Minibinder designs against ferredoxin

The target is a ferredoxin from Bacteria candidate phyla.

Target sequence: MDTEKIKIGKLMIDRNLCIGAASCIAVAPSTFELDPDNKAVLRRKAMPPTSDATARADLEDQGVDDEMLLLAAKSCPTQAIIVYDEEGKQIYP

Starting binder sequence: SIEELLRRFRELTRDWLRDHLGLSDDEARRIAETAARIERRQYERYGESGRRNIERKIARYEELKRQQ

Here is the predicted structure of the unmutated complex.
């Protein structure tokens, strides 16, 4: 456990599943926002927010820990936030 | 009314967080309150379309409760 914590490499949002429940934004407001279509999008450094797969290094706030990002994803009632590890393997849902 | 919708949305969000994520009551309340404030801002910015979005979210949470 102490030596093998999850390490998130990228996130994406499935716009077909997202209903804009805002819980992910409430959990991690420096990472997620709602777009004009009421869909969660990922805030990016120096780039427009997107639902597309976004590497952790490209996120606006790179200091949000992995546990918090995973909690934000788990808070979504439709499981629209997809989490990948550093090797590109889907680890949530 | 919009106040009634926001109250219902907040309650449903809190219940989802507590019941399905095991968050403490205080954590679930804080996050749900923040989510409701976000939805209020959407309503203030987009009016009728913001209201309809809140209604859709309420309907989804109510459907999820029926499936429990």
């Amino acid at each position: 456990m102490d030596t093998e914590k999850i390490k998130i490499g990228k996130l994406m949002i499935d716009r077909n599943l997202c209903i804009g429940a805002a819980s992910c934004i409430a959990v991690a407001p420096s990472t997620f926002e709602l777009d004009p279509d009421n869909k969660a999008v990922l805030r990016r450094k120096a780039m427009p927010p997107t639902s597309d797969a976004t590497a952790r290094a490209d996120l606006e706030d790179q200091g949000v820990d992995d546990e918090m990002l995973l909690l934000a994803a788990k808070s979504c009632p439709t499981q629209a936030i997809i989490v990948y590890d550093e090797e590109g393997k889907q680890i949530y849902p | 009314s919009i106040e009634e919708l926001l109250r219902r949305f907040r309650e449903l969000t809190r219940d989802w967080l507590r019941d399905h994520l095991g968050l403490s009551d205080d954590e679930a309340r804080r996050i749900a309150e923040t989510a409701a404030r976000i939805e209020r801002r959407q309503y203030e910015r987009y009016g009728e379309s913001g209201r309809r979005n809140i209604e859709r979210k309420i309907a989804r949470y109510e459907e999820l409760k029926r499936q429990q």

All structures here are predictions, and every effect on binding is computed from them rather than measured.

1. L21Y, in the binder's first helix, reduces predicted binding relative to the starting design. Leu21 lies against the target's Lys74 and Ser75, whereas the tyrosine design cannot be placed reliably. The aromatic ring may be too large for this spot.

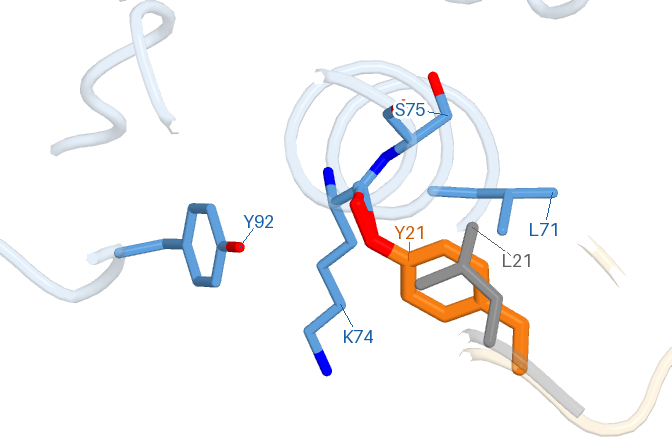
L21Y with target Leu71, Lys74, Ser75 and Tyr92, showing the old side chain in gray, the new in orange and target residues in blue. In every panel, a dashed line is a polar contact in that particular model; the text follows the consensus of the predictions, so the two can differ.

2. L21S with Q42W, in the second helix, leaves predicted binding essentially unchanged. Ser21 trades leucine's packing for a hydrogen bond to the target's Lys74 backbone. Trp42 extends glutamine's contact with target Leu34 to Asp35, Pro36 and Asn38, while binder Trp16 loses its bond to the target's Ser75 backbone. Gains and losses may cancel, and the starting design remains the running best.

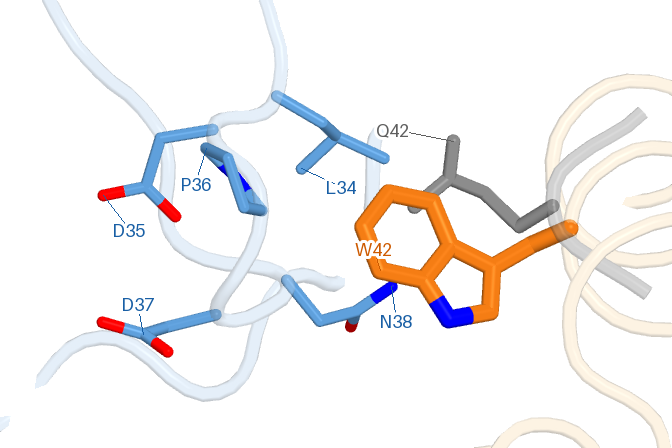
Q42W with target Leu34, Asp35, Pro36, Asp37 and Asn38.

3. With L21V and Q42E, predicted affinity increases. Val21 keeps target Lys74 but releases Ser75, and Glu42 rests on target Leu34 as glutamine did. Binder Trp16 gains a hydrogen bond to the target's Lys74 backbone, and binder Leu23 meets target Leu71. The compact valine may let its neighbors settle closer, though neither mutation can be credited alone. Both enter the running best.

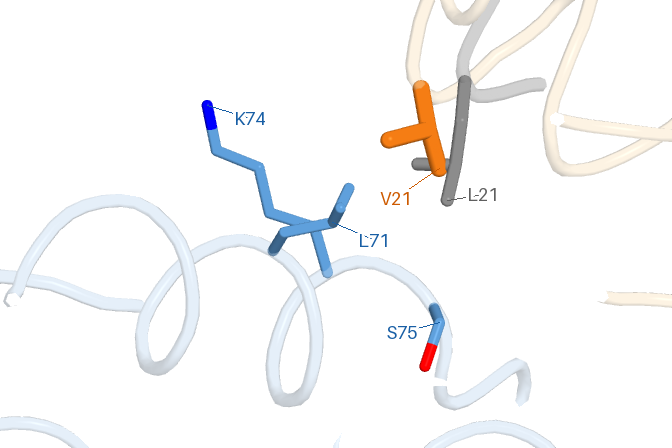
L21V beside target Leu71, Lys74 and Ser75.

4. K57N, in the third helix, greatly improves predicted binding. Lysine lies along the target's Ile19–Ala21 loop, hydrogen bonding to the Gly20 backbone. Asparagine bonds to the Ile19 backbone instead and still touches Ile19 and Ala21, while binder Arg60 also reaches Ile19. A short amide plausibly suits this exposed backbone better than a flexible, charged chain, despite contacts lost elsewhere. Asn57 is carried forward.

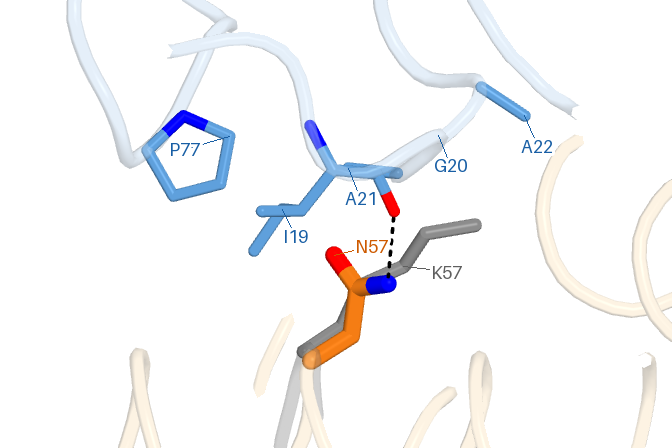
K57N with target Ile19, Gly20, Ala21, Ala22 and Pro77.

5. The design carrying V21H and I38H is predicted to bind much more weakly. Val21 sits against target Lys74, and Ile38, in the second helix, covers target Ala22 and Ile25. With the histidines, no dependable binding arrangement emerges. Polar rings may fit poorly where aliphatic side chains packed, but either could be responsible.

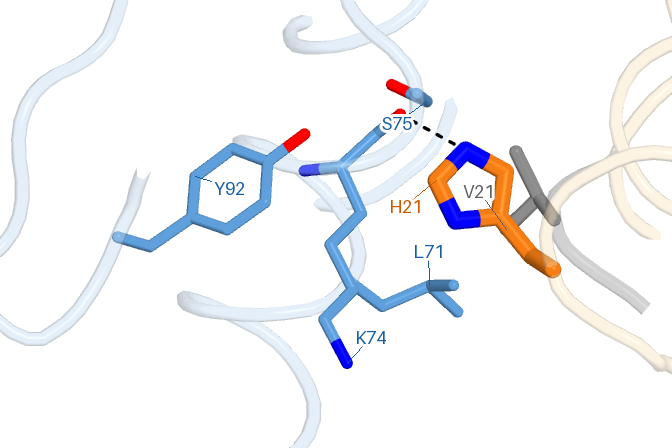
V21H near target Leu71, Lys74, Ser75 and Tyr92.

6. E42R makes no real difference to predicted affinity. Arginine keeps glutamate's packing against target Leu34 and Asn38, adding hydrogen bonds to Asn38 and the backbone of Asp35 and Pro36. Exposed bonds like these may merely replace bonds to water. The running best keeps Glu42.

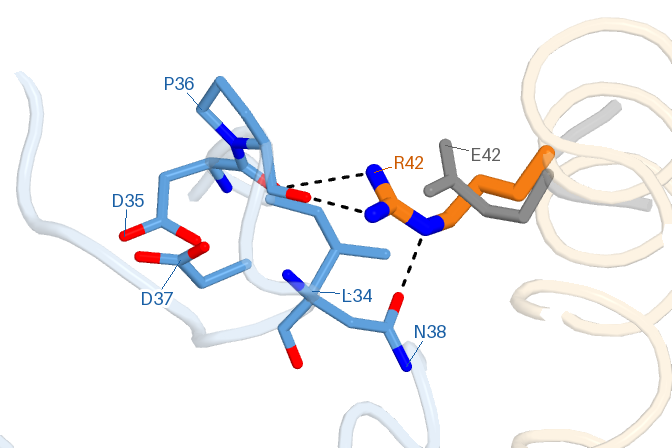
E42R alongside target Leu34, Asp35, Pro36, Asp37 and Asn38.

7. L17E and E39R, in the first and second helices, sharply reduce predicted binding. Leu17 leans on target Ser75, but glutamate finds no lasting partner. Arg39 hydrogen bonds to the backbone of target Ala21, which Glu39 only grazed. The binder shifts, and its Asn57 loses the bond to target Ile19. Either lost hydrophobic packing or the new arginine contact could drive the displacement.

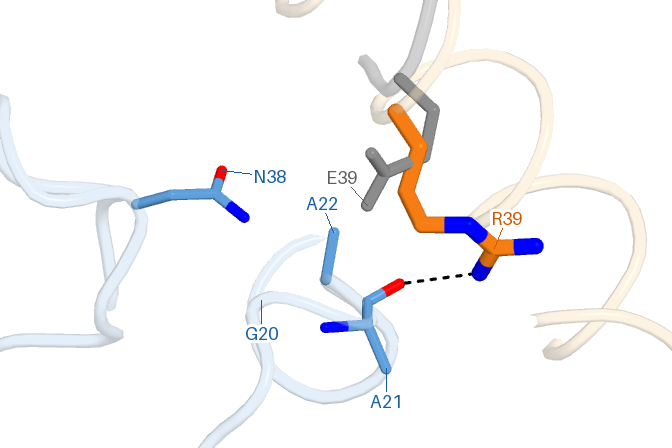
E39R with target Gly20, Ala21, Ala22 and Asn38.

8. Predicted affinity decreases with R60I and L64M, both in the third helix. Arg60 spans target Ile19, Pro77 and Thr78 and hydrogen bonds to the Pro77 backbone, while isoleucine reaches only Ile19. Met64 preserves leucine's contact with Pro77, so losing arginine's reach is the likelier cause.

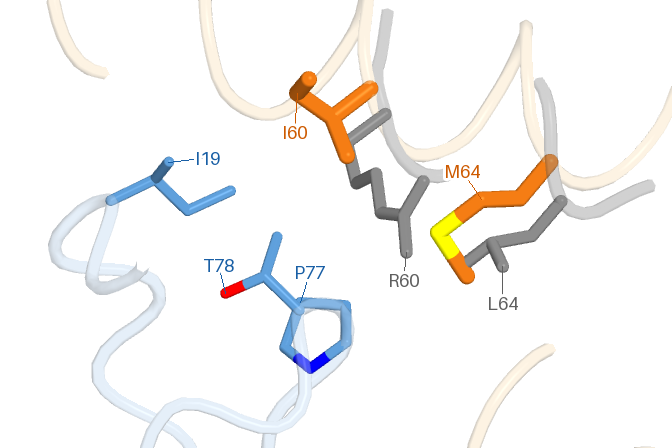
R60I and L64M near target Ile19, Pro77 and Thr78.

9. For L17V with R56K, predicted binding is about level with the running best. Val17 still meets target Ser75. Lys56, in the third helix, keeps arginine's packing on target Ile19 and no longer shows its close approach to the like-charged target Lys39. These conservative mutations appear tolerated, but neither is kept.

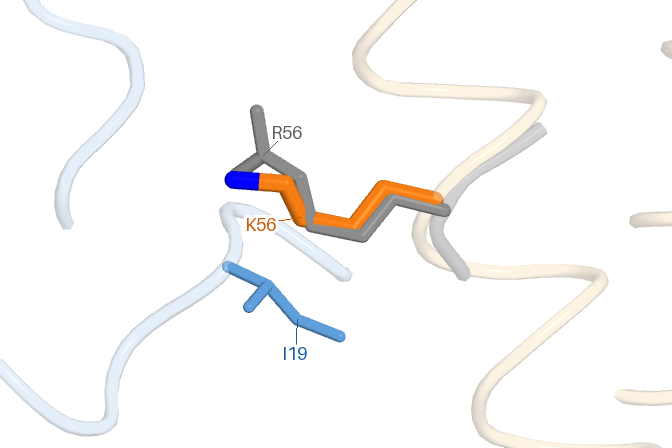
R56K beside target Ile19.

10. E42F is neither favored nor disfavored by the calculation. Phenylalanine retains glutamate's contacts with target Leu34 and Asn38 and adds Pro36. Acidic, basic and aromatic side chains fare alike here, suggesting that charge and extra contact matter little.

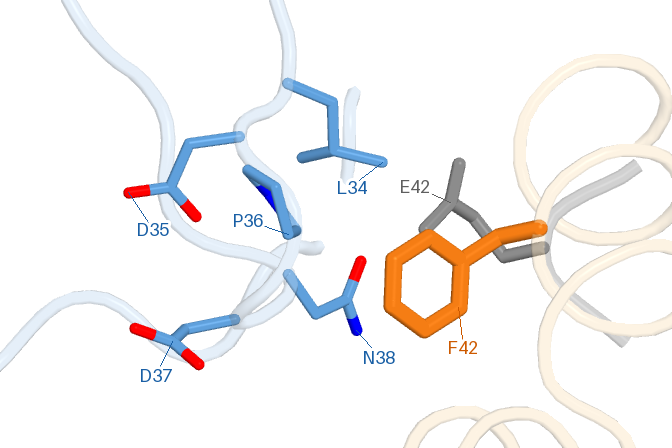
E42F with target Leu34, Asp35, Pro36, Asp37 and Asn38.

11. F9W and W16A, both in the first helix, make predicted binding far weaker. Phe9 only brushes target Ala21, while Trp16 rests on target Pro77 and hydrogen bonds to the Ser75 backbone. The mutant has no reliably modelled position on the target. Crowding at position 9, a cavity at 16, or both could explain this.

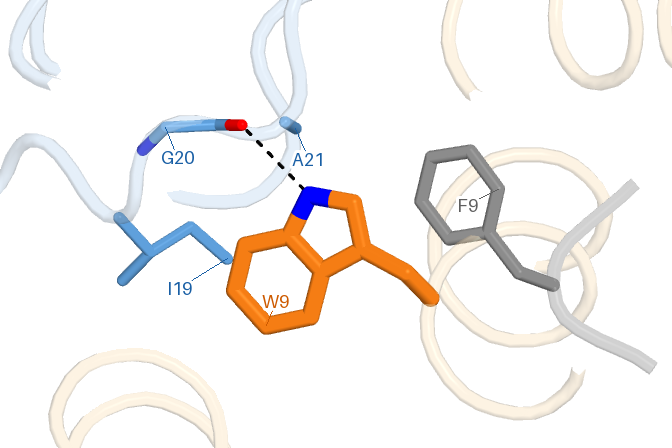
F9W near target Ile19, Gly20 and Ala21.

12. Under E42D, predicted affinity decreases. Aspartate hydrogen bonds to target Asn38 but gives up glutamate's packing against Asn38 and Leu34. Every longer side chain tried here touches Leu34, so reach probably matters more than charge.

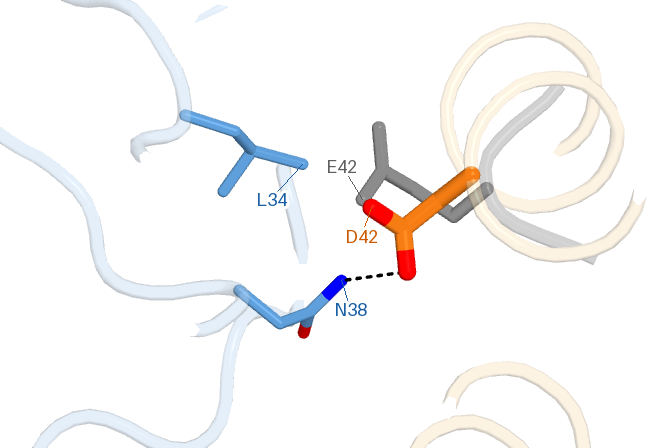
E42D with target Leu34 and Asn38.

13. L23I, in the loop after the first helix, leaves predicted binding much as it was. Leucine packs against target Leu71, which isoleucine scarcely reaches, so this hydrophobic contact seems to contribute little. Leu23 stays.

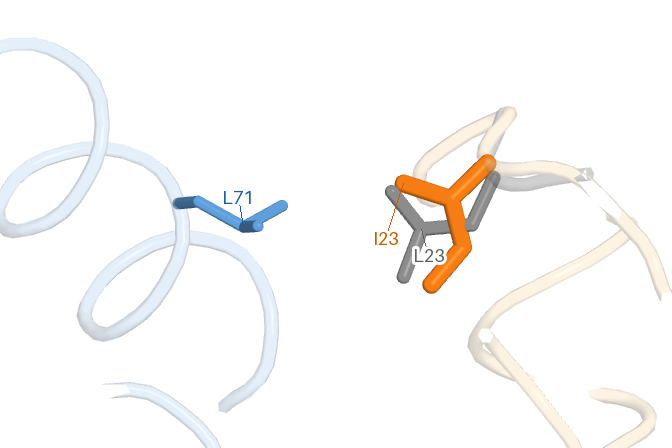
L23I beside target Leu71.

14. N57Y with R60L is strongly disfavored by the calculation. Tyr57 extends asparagine's backbone hydrogen bonding from target Ile19 to Gly20 and Ala21. Leu60 still touches target Pro77 and Thr78 but loses Ile19 and the bond to Pro77, and binder Leu64 leaves Pro77 too. The larger ring may hold the third helix away, though its effect cannot be separated from losing arginine.

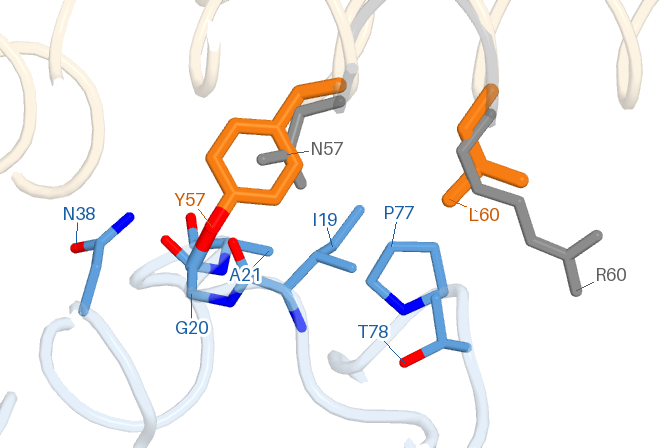
N57Y and R60L with target Ile19, Gly20, Ala21, Asn38, Pro77 and Thr78.

15. Combining F9N and L17I greatly lowers predicted affinity. Asn9 lacks even phenylalanine's faint contact with target Ala21, while Ile17 stays on target Ser75. Binder Trp16 changes hydrogen bond partners, Arg56 leaves target Ile19, and Arg60 loses its bond to target Pro77. Since valine appears tolerated at 17, the likelier cause is losing Phe9, which may support the binder's fold.

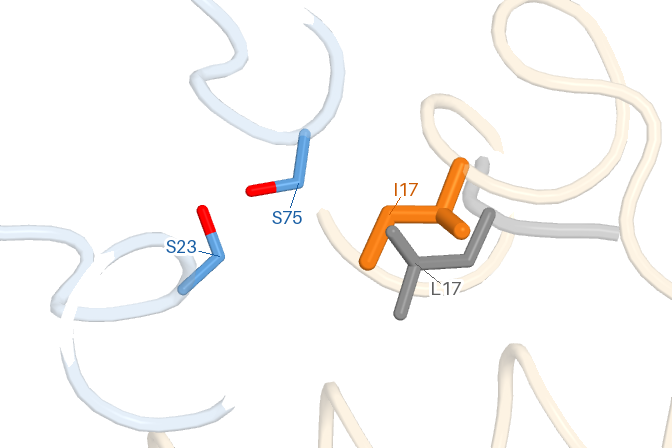
L17I near target Ser23 and Ser75.

16. With I38V and R60A, the binder is predicted to bind more weakly. Val38 keeps target Ala22 but no longer reaches Ile25. Ala60 hardly meets target Ile19 and loses arginine's hold on Pro77 and Thr78. Both mutations remove packing, and either may contribute.

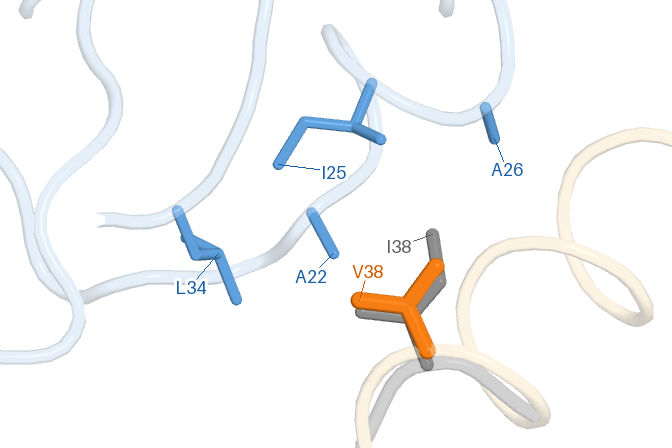
I38V with target Ala22, Ile25, Ala26 and Leu34.

17. Y46L, in the second helix, reduces predicted binding substantially. Tyrosine only skims target Pro36, and leucine makes no persistent contact, a change too small to explain the result. Binder Arg56, Asn57 and Arg60 all lose contacts with the target, so Tyr46 may help position the third helix.

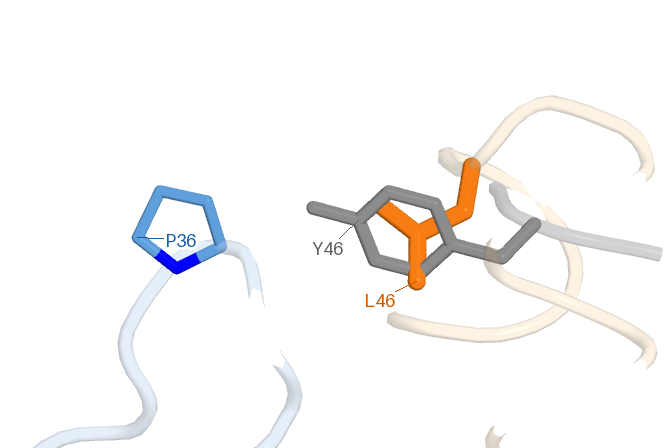
Y46L beside target Pro36.

18. W16Q leaves predicted affinity roughly unchanged. Glutamine keeps neither tryptophan's packing on target Pro77 nor its bond to the Ser75 backbone. Those contacts therefore seem dispensable, and their loss alone is unlikely to explain design 11. The mutation is not kept.

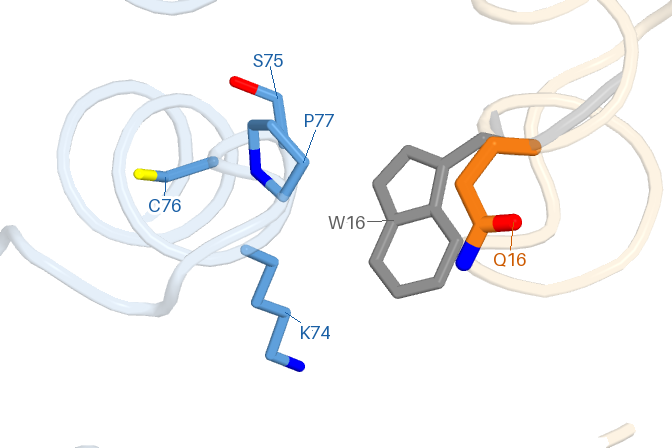
W16Q with target Lys74, Ser75, Cys76 and Pro77.

19. W16F with H20Q, also in the first helix, improves predicted binding. Phe16 gives up tryptophan's hydrogen bond and packs across target Ser75, Cys76 and Pro77. Neither histidine nor glutamine at 20 engages the target consistently. A closer fit of the smaller ring is plausible, although H20Q may help indirectly. Both join the running best.

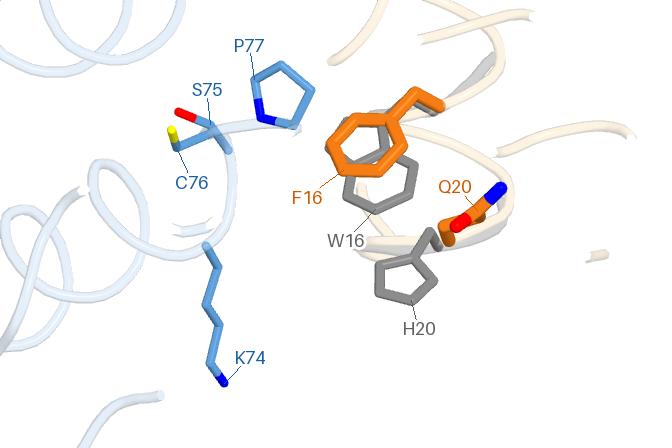
W16F and H20Q with target Lys74, Ser75, Cys76 and Pro77.

Design 19 is the best overall, carrying W16F, H20Q, L21V, Q42E and K57N. Its interface is confidently modelled, and its predicted binding is far stronger than that of the starting design.

Final binder sequence: SIEELLRRFRELTRDFLRDQVGLSDDEARRIAETAARIERREYERYGESGRRNIERNIARYEELKRQQ

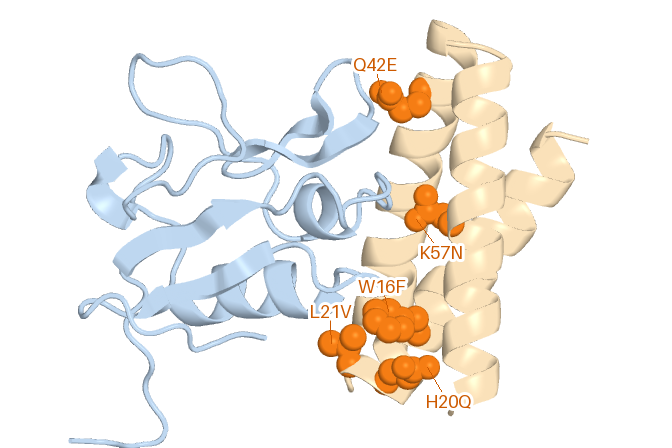
The final complex, with the target pale blue, the binder pale orange and side chains that differ from the start as orange spheres.

The predictions favor a binder whose third helix engages the target's Ile19–Ala21 loop and Pro77–Thr78. The clearest preference is for a short amide over lysine at binder position 57, bonding to the Ile19 backbone. Arg60 bridges the two loops, and every design replacing it is disfavored, though always alongside another mutation. Binder Asn53, Arg56, Tyr61 and Leu64 complete this face.

Against target Lys74–Pro77, the calculations favor phenylalanine at binder position 16, an aliphatic residue at 17 and compact valine at 21, though each is inferred from paired mutations. Binder Ile38 supplies hydrophobic cover for target Ala22 and Ile25. Position 42 accepts varied chemistry provided it reaches target Leu34, and Phe9 and Tyr46 appear worth keeping despite little direct contact. The predictions argue against rings at 21, aspartate at 42, the L17E and E39R pairing, and adding hydrogen bonds at the expense of existing packing.